The surface this binder covers is a mostly helical stretch of a TPR end-of-group domain-containing protein from Bacteroides. Aromatic side chains lie across its middle, with acidic ones on a neighbouring helix and in the loops to one side. The binder is a helical minibinder of 71 residues.

Target sequence: MKERLILFCMLLLCGIGISRAQSDNAKDFDQKEEAIAQKLQQAVNEKNYKEAEKNGKALITLFKEQDENTQKKYSWLIQSYYYNLACFQSLLKKKGEAIKNLELAYDNGFQDYNHMMNDTDLDNLRSDKRFKQCLPK

Starting binder sequence: MSEYAEQAIDAILEVLRADGLDEEVIEEFRRRVVEQLASLSDESKRPWYELQILRQEFRELEAEDDEEDDE

Computed backbone of the complex, before any changes:
């Protein structure tokens, strides 16, 4: 029964298959993203920035594994993922990696110059010439 | 409200419009998000906490759509 139901759904979805497959993939992404985000939130609450970094990297990896339609649906997440990872790495004094991820956040649409200048999480980067190069010209 | 939050909200609204949601639904989503962002404490006005509000509201909107489809 389960195998025949799957085959029947696939035959129906051949006519509209892109929409159904994308919905199932998006729900799978939602479940996995929620689990990682909960671990990241707990790490941030505990100020465990090493664990926050680990889960921040996992979020980016998970996003990049998704198909094009899922990435478009959640495009507003990836810019934030890069920015937040940069914040965790700044707090860990990993300046080079943090600046690279700020550049990636900018490349993906994060363009909040005032926030970048005022975010105390980025204080470790402010003296670095590479940080000033990430700012809008 | 931070420029990050404004930019992220605009990106979400574009996604919702592309999905064909009514503007009335989209504006209610925007209103709920803006209200919750305005309630954040100064210590919580950071992109991580702002993102949590955005993702929670977006997923609540999706759950509401799924329930309507089941009717």
């Amino acid at each position: 029964m389960k195998e025949r139901l799957i085959l029947f759904c696939m035959l129906l979805l051949c006519g509209i298959g892109i929409s159904r497959a994308q919905s199932d993939n998006a729900k799978d992404f939602d479940q996995k993203e929620e689990a990682i985000a909960q671990k990241l939130q707990q790490a941030v609450n505990e100020k465990n920035y090493k664990e926050a970094e680990k889960n921040g990297k996992a979020l980016i990896t998970l996003f990049k594994e998704q198909d094009e339609n899922t990435q478009k649906k959640y495009s507003w997440l990836i810019q934030s993922y890069y920015y937040n990872l940069a914040c965790f790495q700044s707090l860990l004094k990993k300046k080079g990696e943090a600046i690279k991820n700020l550049e990636l956040a900018y490349d993906n649409g994060f363009q909040d110059y005032n926030h970048m200048m005022n975010d105390t999480d980025l204080d470790n980067l402010r003296s670095d010439k590479r940080f000033k190069q990430c700012l809008p010209k | 409200m931070s420029e990050y939050a404004e930019q992220a909200i605009d990106a979400i609204l574009e996604v919702l419009r592309a999905d064909g949601l009514d503007e009335e639904v989209i504006e209610e989503f925007r209103r709920r998000v803006v209200e919750q962002l305005a309630s954040l404490s100064d210590e919580s006005k950071r992109p991580w906490y702002e993102l949590q509000i955005l993702r929670q509201e977006f997923r609540e909107l999706e759950a509401e759509d799924d329930e309507e489809d089941d009717e």

All structures and effects described here come from computer predictions of the interface, and none is measured. Each trial changes the best design so far and is compared with it.

What happens when the starting binder receives Y4H + L54Q + R59I?

Result: The modelled interaction gets much weaker, and the binder has no reliable placement. Beforehand, Y4 rests against the target's S80, F110 and D112, L54 lies on its W76, and R59 forms salt bridges with its D30, E33 and E34. Each change alters a contact residue, so none can be singled out.

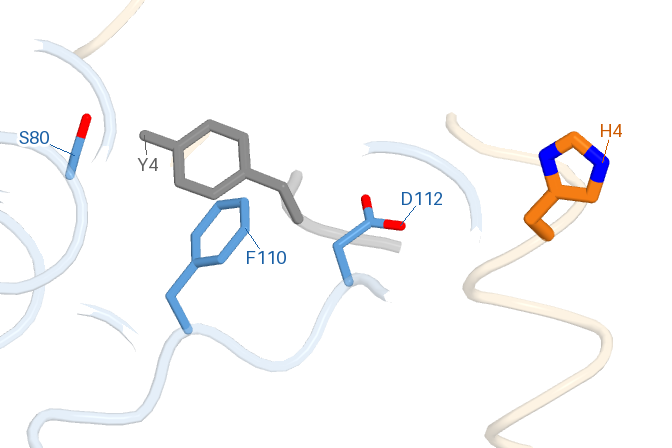
Y4H laid onto the earlier pose near the target's S80, F110 and D112, with the old side chain gray, the new one orange and target residues blue. Throughout, dashed lines are the polar contacts of just the one model drawn; the text goes by what most predictions agree on, which may be fewer bonds.

What does L51A do in the binder's third helix?

Result: Predicted binding is greatly improved. The leucine touches the target's W76, L77, S80 and Y81, while alanine keeps only W76. The binder shifts and gives up a few other contacts, but Y4 and A8 in its first helix now reach W76, and Y4 hydrogen-bonds to that residue's backbone. The smaller side chain may let the helices settle around the tryptophan. L51A is carried forward.

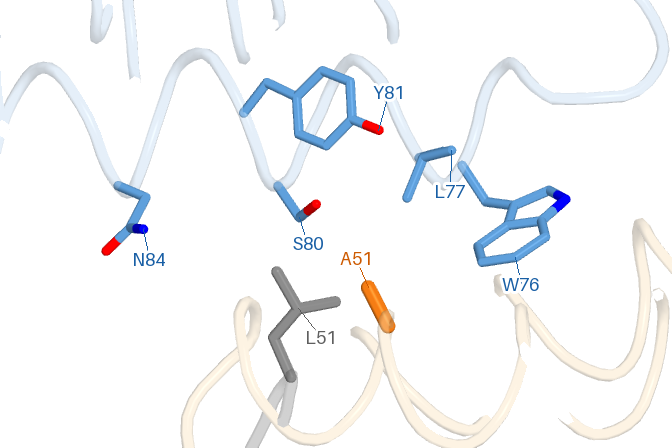
L51A beside the target's W76, L77, S80 and Y81.

How does L40M, in a binder loop, affect the design?

Result: The predicted effect is strongly negative, leaving no dependable pose. The binder's L40 has no lasting contact with the target, so the interface does not explain this. The leucine may support the binder's own fold.

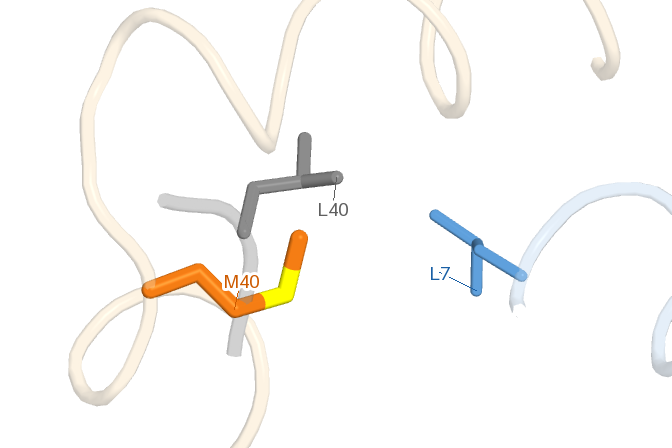
L40M laid onto the earlier pose, with the target's L7.

What about R46T, just before the third helix?

Result: The variant is a poorer predicted binder. R46 touches the target's H115 and forms salt bridges with its D119 and D121. Threonine keeps the H115 contact but, being short and neutral, loses both bridges, which probably outweighs a new contact between the binder's A11 and the target's W76.

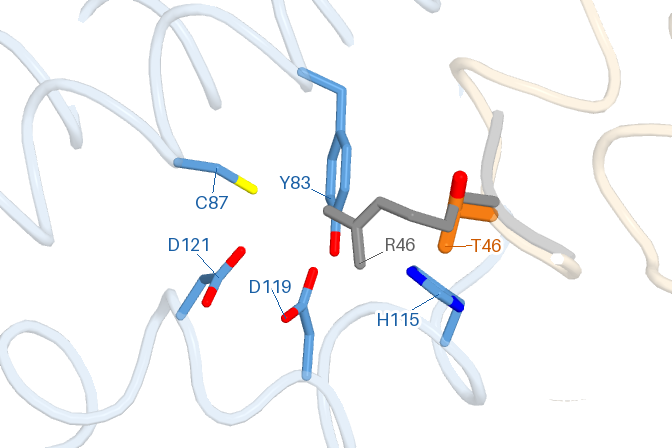
R46T near the target's H115, D119 and D121.

What follows from S2D, near the binder's N-terminus?

Result: This change is predicted to weaken binding sharply. S2 only grazes the target's D112, whereas aspartate puts a negative charge beside it, and the pose moves. Repulsion is plausible, especially with the binder's E3 already close to D112.

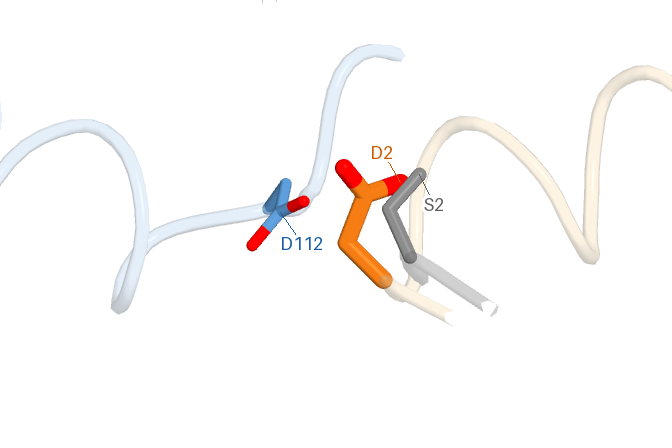
S2D next to the target's D112.

How does the design respond to S2H + E3D + Y49S?

Result: Predicted binding is greatly reduced. H2 gains a backbone hydrogen bond with the target's D112, but D3 loses the packing and backbone hydrogen bond that E3 makes there, while keeping the like charge. S49 gives up the tyrosine's hydrogen bond and packing with the target's Q41. Either loss could contribute.

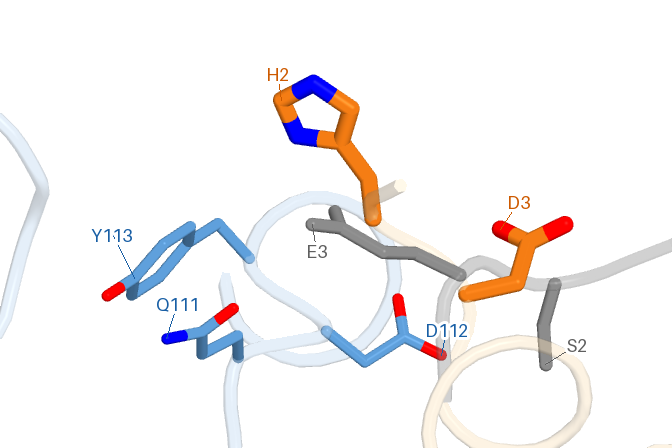
E3D and S2H near the target's Q111, D112 and Y113.

What is the effect of Y49F alone?

Result: The modelled interaction gets weaker. Without its hydroxyl, the ring cannot hydrogen-bond to the target's Q41 and hardly meets it. As the binder shifts, its R46 loses both salt bridges, although its K45 picks up one with the target's D121. The hydroxyl seems to help hold this end in position.

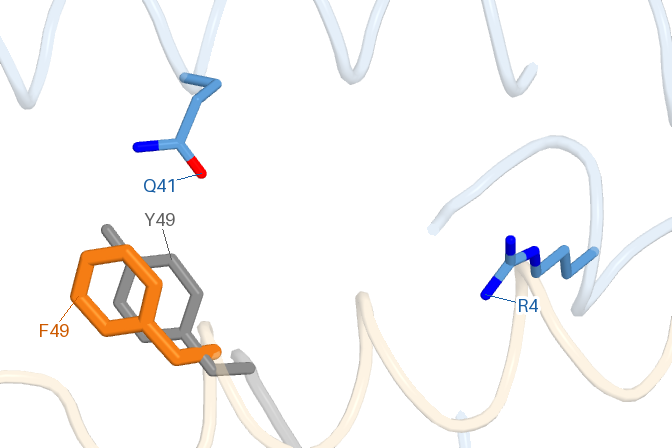
Y49F with the target's Q41 and R4.

How does V15F + D65V + D66E fare?

Result: This combination is predicted to strengthen binding. F15 lies against the target's K73, as valine does, but offers a broader face. Position 65 stays clear of the target, while the longer E66 reaches a salt bridge with its K27. The binder's F58 also gains contact with the target's W76, and R59 a hydrogen bond to its Y74. The credit cannot be divided, and all three changes are carried forward.

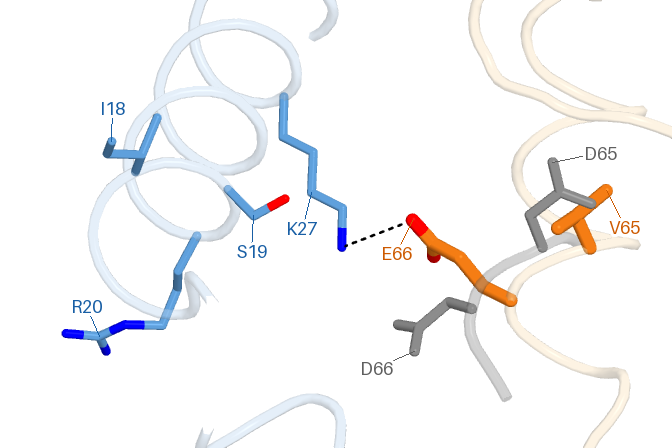
D66E and D65V near the target's K27, R20 and S19.

What comes of K45R + Y49R + R55E?

Result: The design becomes a far poorer predicted binder. Position 45 brushes the target's H115 either way, and R49 loses the tyrosine's hydrogen bond to the target's Q41. E55 still touches the target's W76 and L77, but replaces a salt bridge to its E33 with like charges side by side. That reversal is a likely cost, though it is not tested alone.

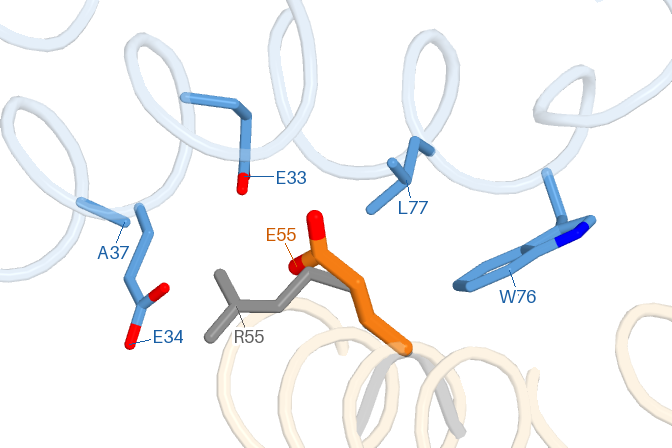
R55E among the target's E33, E34, W76 and L77.

What does the binder make of A8F + F58T + E66K?

Result: The predicted effect is heavily negative, and no trustworthy pose emerges. Before the changes, A8 sits against the target's W76, F58 against its K73, Y74 and W76, and E66 pairs with its K27. Crowding at 8, a lost ring at 58 and repulsion at 66 are all possible causes.

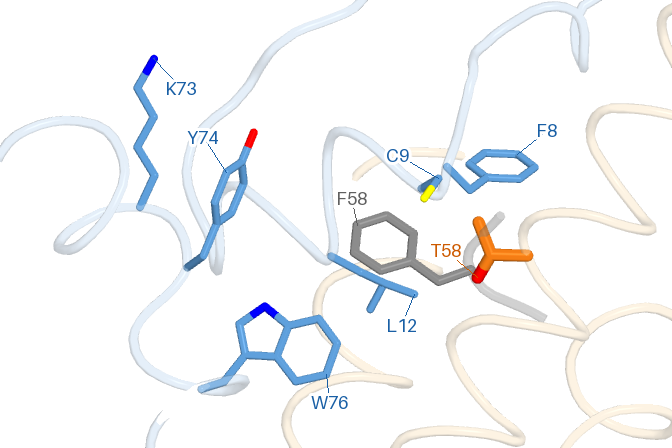
F58T near the target's K73, Y74 and W76.

And K45A + L54D + E66R?

Result: Predicted binding drops steeply, with the binder's position left uncertain. K45 has little target contact to lose. However, L54D puts a charge where leucine meets the target's W76, and E66R turns the partner of the target's K27 positive. Their effects cannot be separated here.

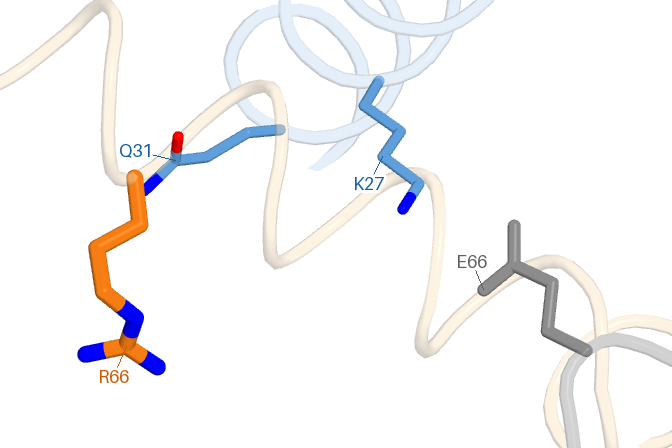
E66R laid onto the earlier pose, near the target's K27 and Q31.

What does F58Q do by itself?

Result: The modelled interaction gets far weaker. Phenylalanine packs against the target's K73, Y74 and W76, while glutamine only skims them. The binder slides, and its W48 and Y49 both lose hydrogen bonds to the target's Q41. This patch appears to prefer a broad, nonpolar ring.

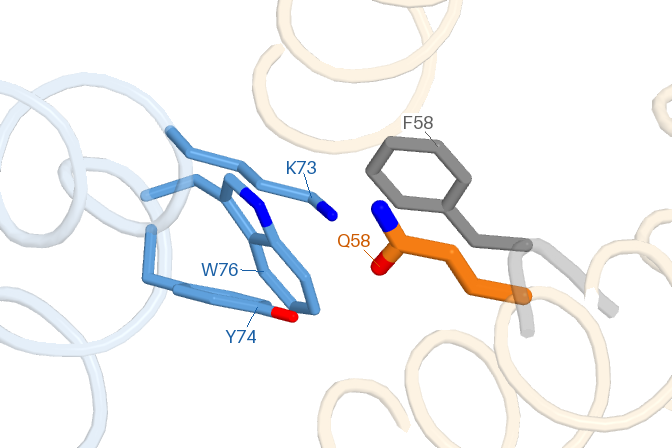
F58Q facing the target's K73, Y74 and W76.

How does A51P compare with the alanine?

Result: Proline is predicted to weaken binding considerably. Here alanine lightly touches the target's W76, L77 and S80, whereas proline presses on S80. In the shifted pose the binder's R46 loses both salt bridges and its W48 leaves the target's A37, despite some new contacts elsewhere. Proline lacks a backbone NH and may distort the helix.

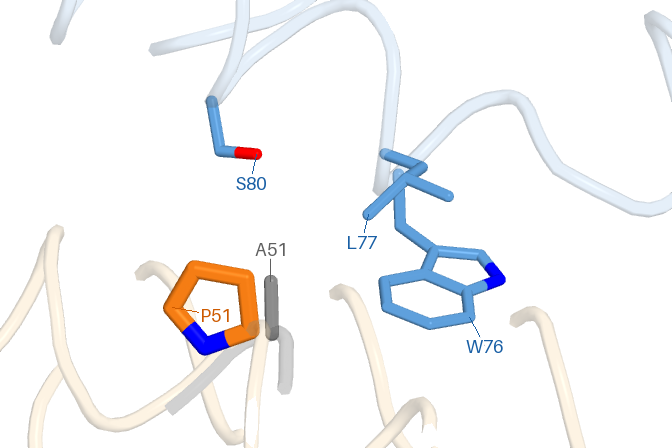
A51P beside the target's W76, L77 and S80.

What happens with R46L?

Result: Predicted binding is much reduced. Leucine makes only glancing contact with the target's H115 and D119, and the salt bridges to D119 and D121 disappear. Together with R46T, this suggests that the acidic loop favors a long, positively charged partner.

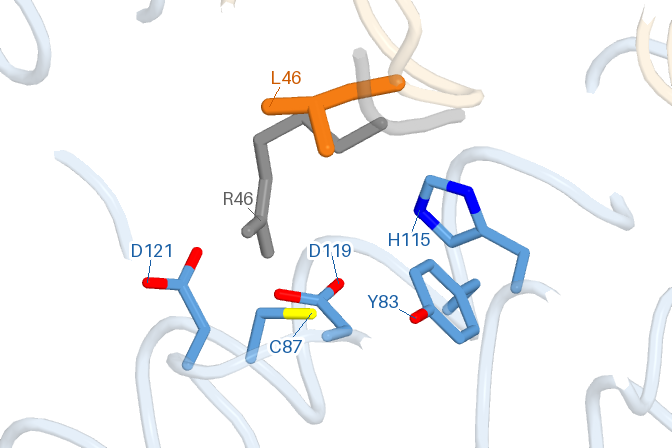
R46L near the target's H115, D119 and D121.

What is the outcome of L54S?

Result: The variant is a much poorer predicted binder, with no convincing pose. Serine is too small and polar to copy the leucine's packing on the target's W76. This single change suggests that nonpolar bulk matters here, consistent with the trials containing L54Q and L54D.

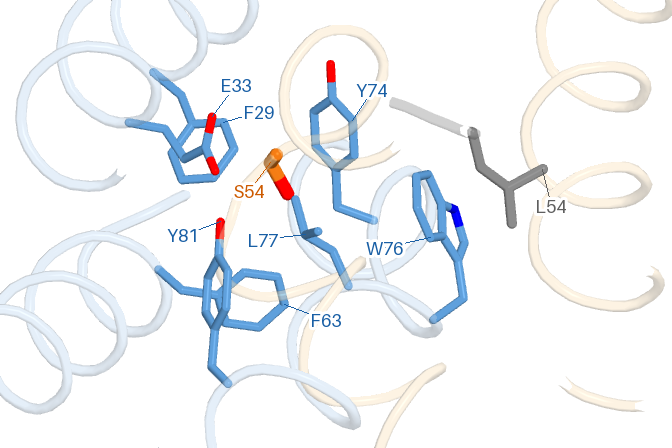
L54S laid onto the earlier pose, near the target's Y74, W76 and L77.

What about E71Q, at the binder's C-terminus?

Result: Predicted binding is essentially unchanged. Neither side chain makes steady contact with the target, so this charge seems to matter little. The best design so far keeps E71.

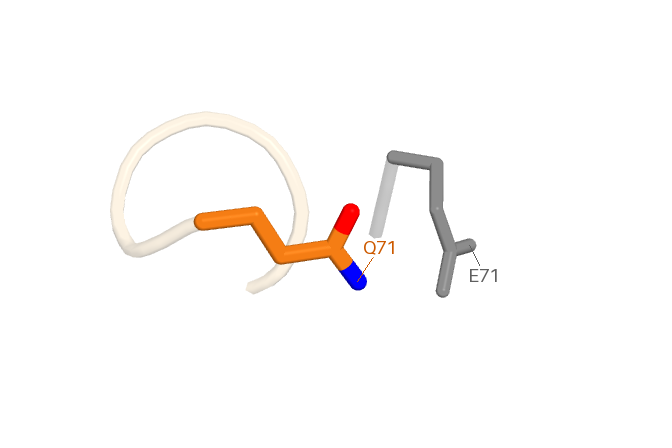
E71Q, with the old binder laid onto the new pose and no target residue near enough to draw.

How does R55H affect the interface?

Result: The modelled interaction gets stronger. Arginine touches the target's E33, W76 and L77 and forms a salt bridge with E33. Histidine gives up that bridge but hydrogen-bonds to both D30 and E33, and extends the packing to D30 and Y74. The binder's Q52 also gains a hydrogen bond to E33, though its F58 and R59 lose some contacts. A compact polar ring seems to suit this border between acidic and aromatic residues, and R55H is carried forward.

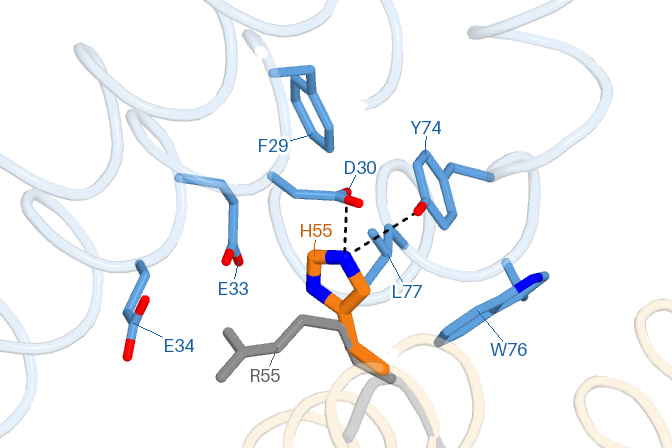
R55H among the target's D30, E33, Y74, W76 and L77.

What does P47D + R59H + E66I do?

Result: The predicted effect is severely negative, and the pose becomes unreliable. Beforehand, P47 nestles against the target's Y83, F110 and H115, R59 forms salt bridges with its D30 and E34, and E66 with its K27. All three sites change at once, so the cause stays open.

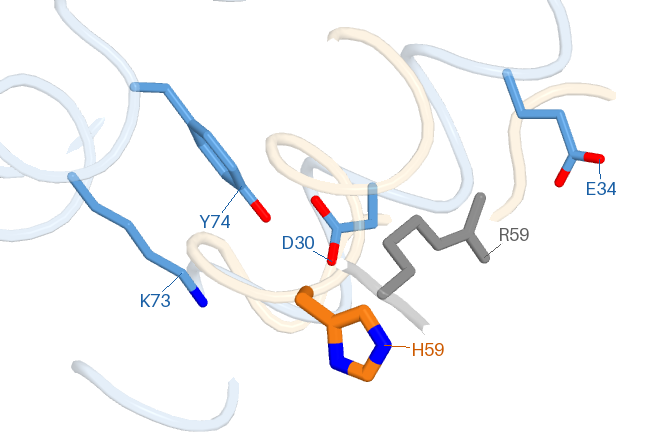
R59H laid onto the earlier pose, near the target's D30 and E34.

The best design overall carries V15F + L51A + R55H + D65V + D66E and is a far better predicted binder than the starting design.

Final binder sequence: MSEYAEQAIDAILEFLRADGLDEEVIEEFRRRVVEQLASLSDESKRPWYEAQILHQEFRELEAEVEEEDDE

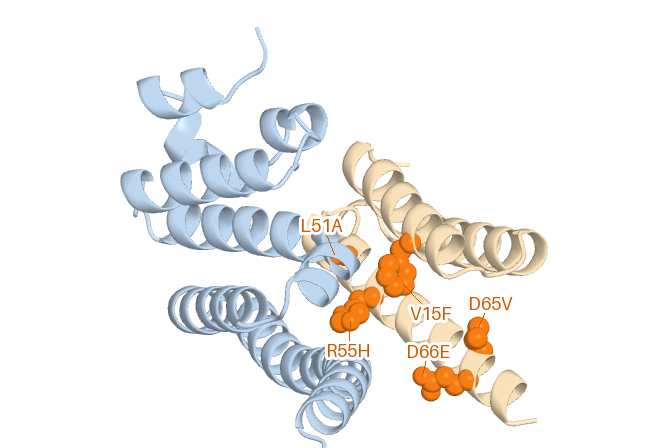
The whole final complex, with the target pale blue, the binder pale orange and the side chains that differ from the start as orange spheres.

What, then, does this target want from a binder? The predictions favor nonpolar packing around the target's W76, supplied by the binder's A8, I12, A51 and L54. Position 51 does best with alanine, ahead of leucine or proline, while 54 favors leucine over a polar residue. Nearby, the predictions favor phenylalanine at binder position 58, against the target's K73 and Y74, and histidine at 55, which combines packing with hydrogen bonds to the target's D30 and E33.

At the edges, they favor the binder's R46 facing the target's D119 and D121, and its Y49 hydrogen-bonding to the target's Q41. The binder's Y4, P47 and W48 add packing, and its R59, E62 and E66 add salt bridges, although none is tested alone. The predictions argue against an extra acid beside the target's D112, neutral replacements at binder position 46, polar ones at 54 or 58, and methionine at 40, even though that position makes no steady contact with the target.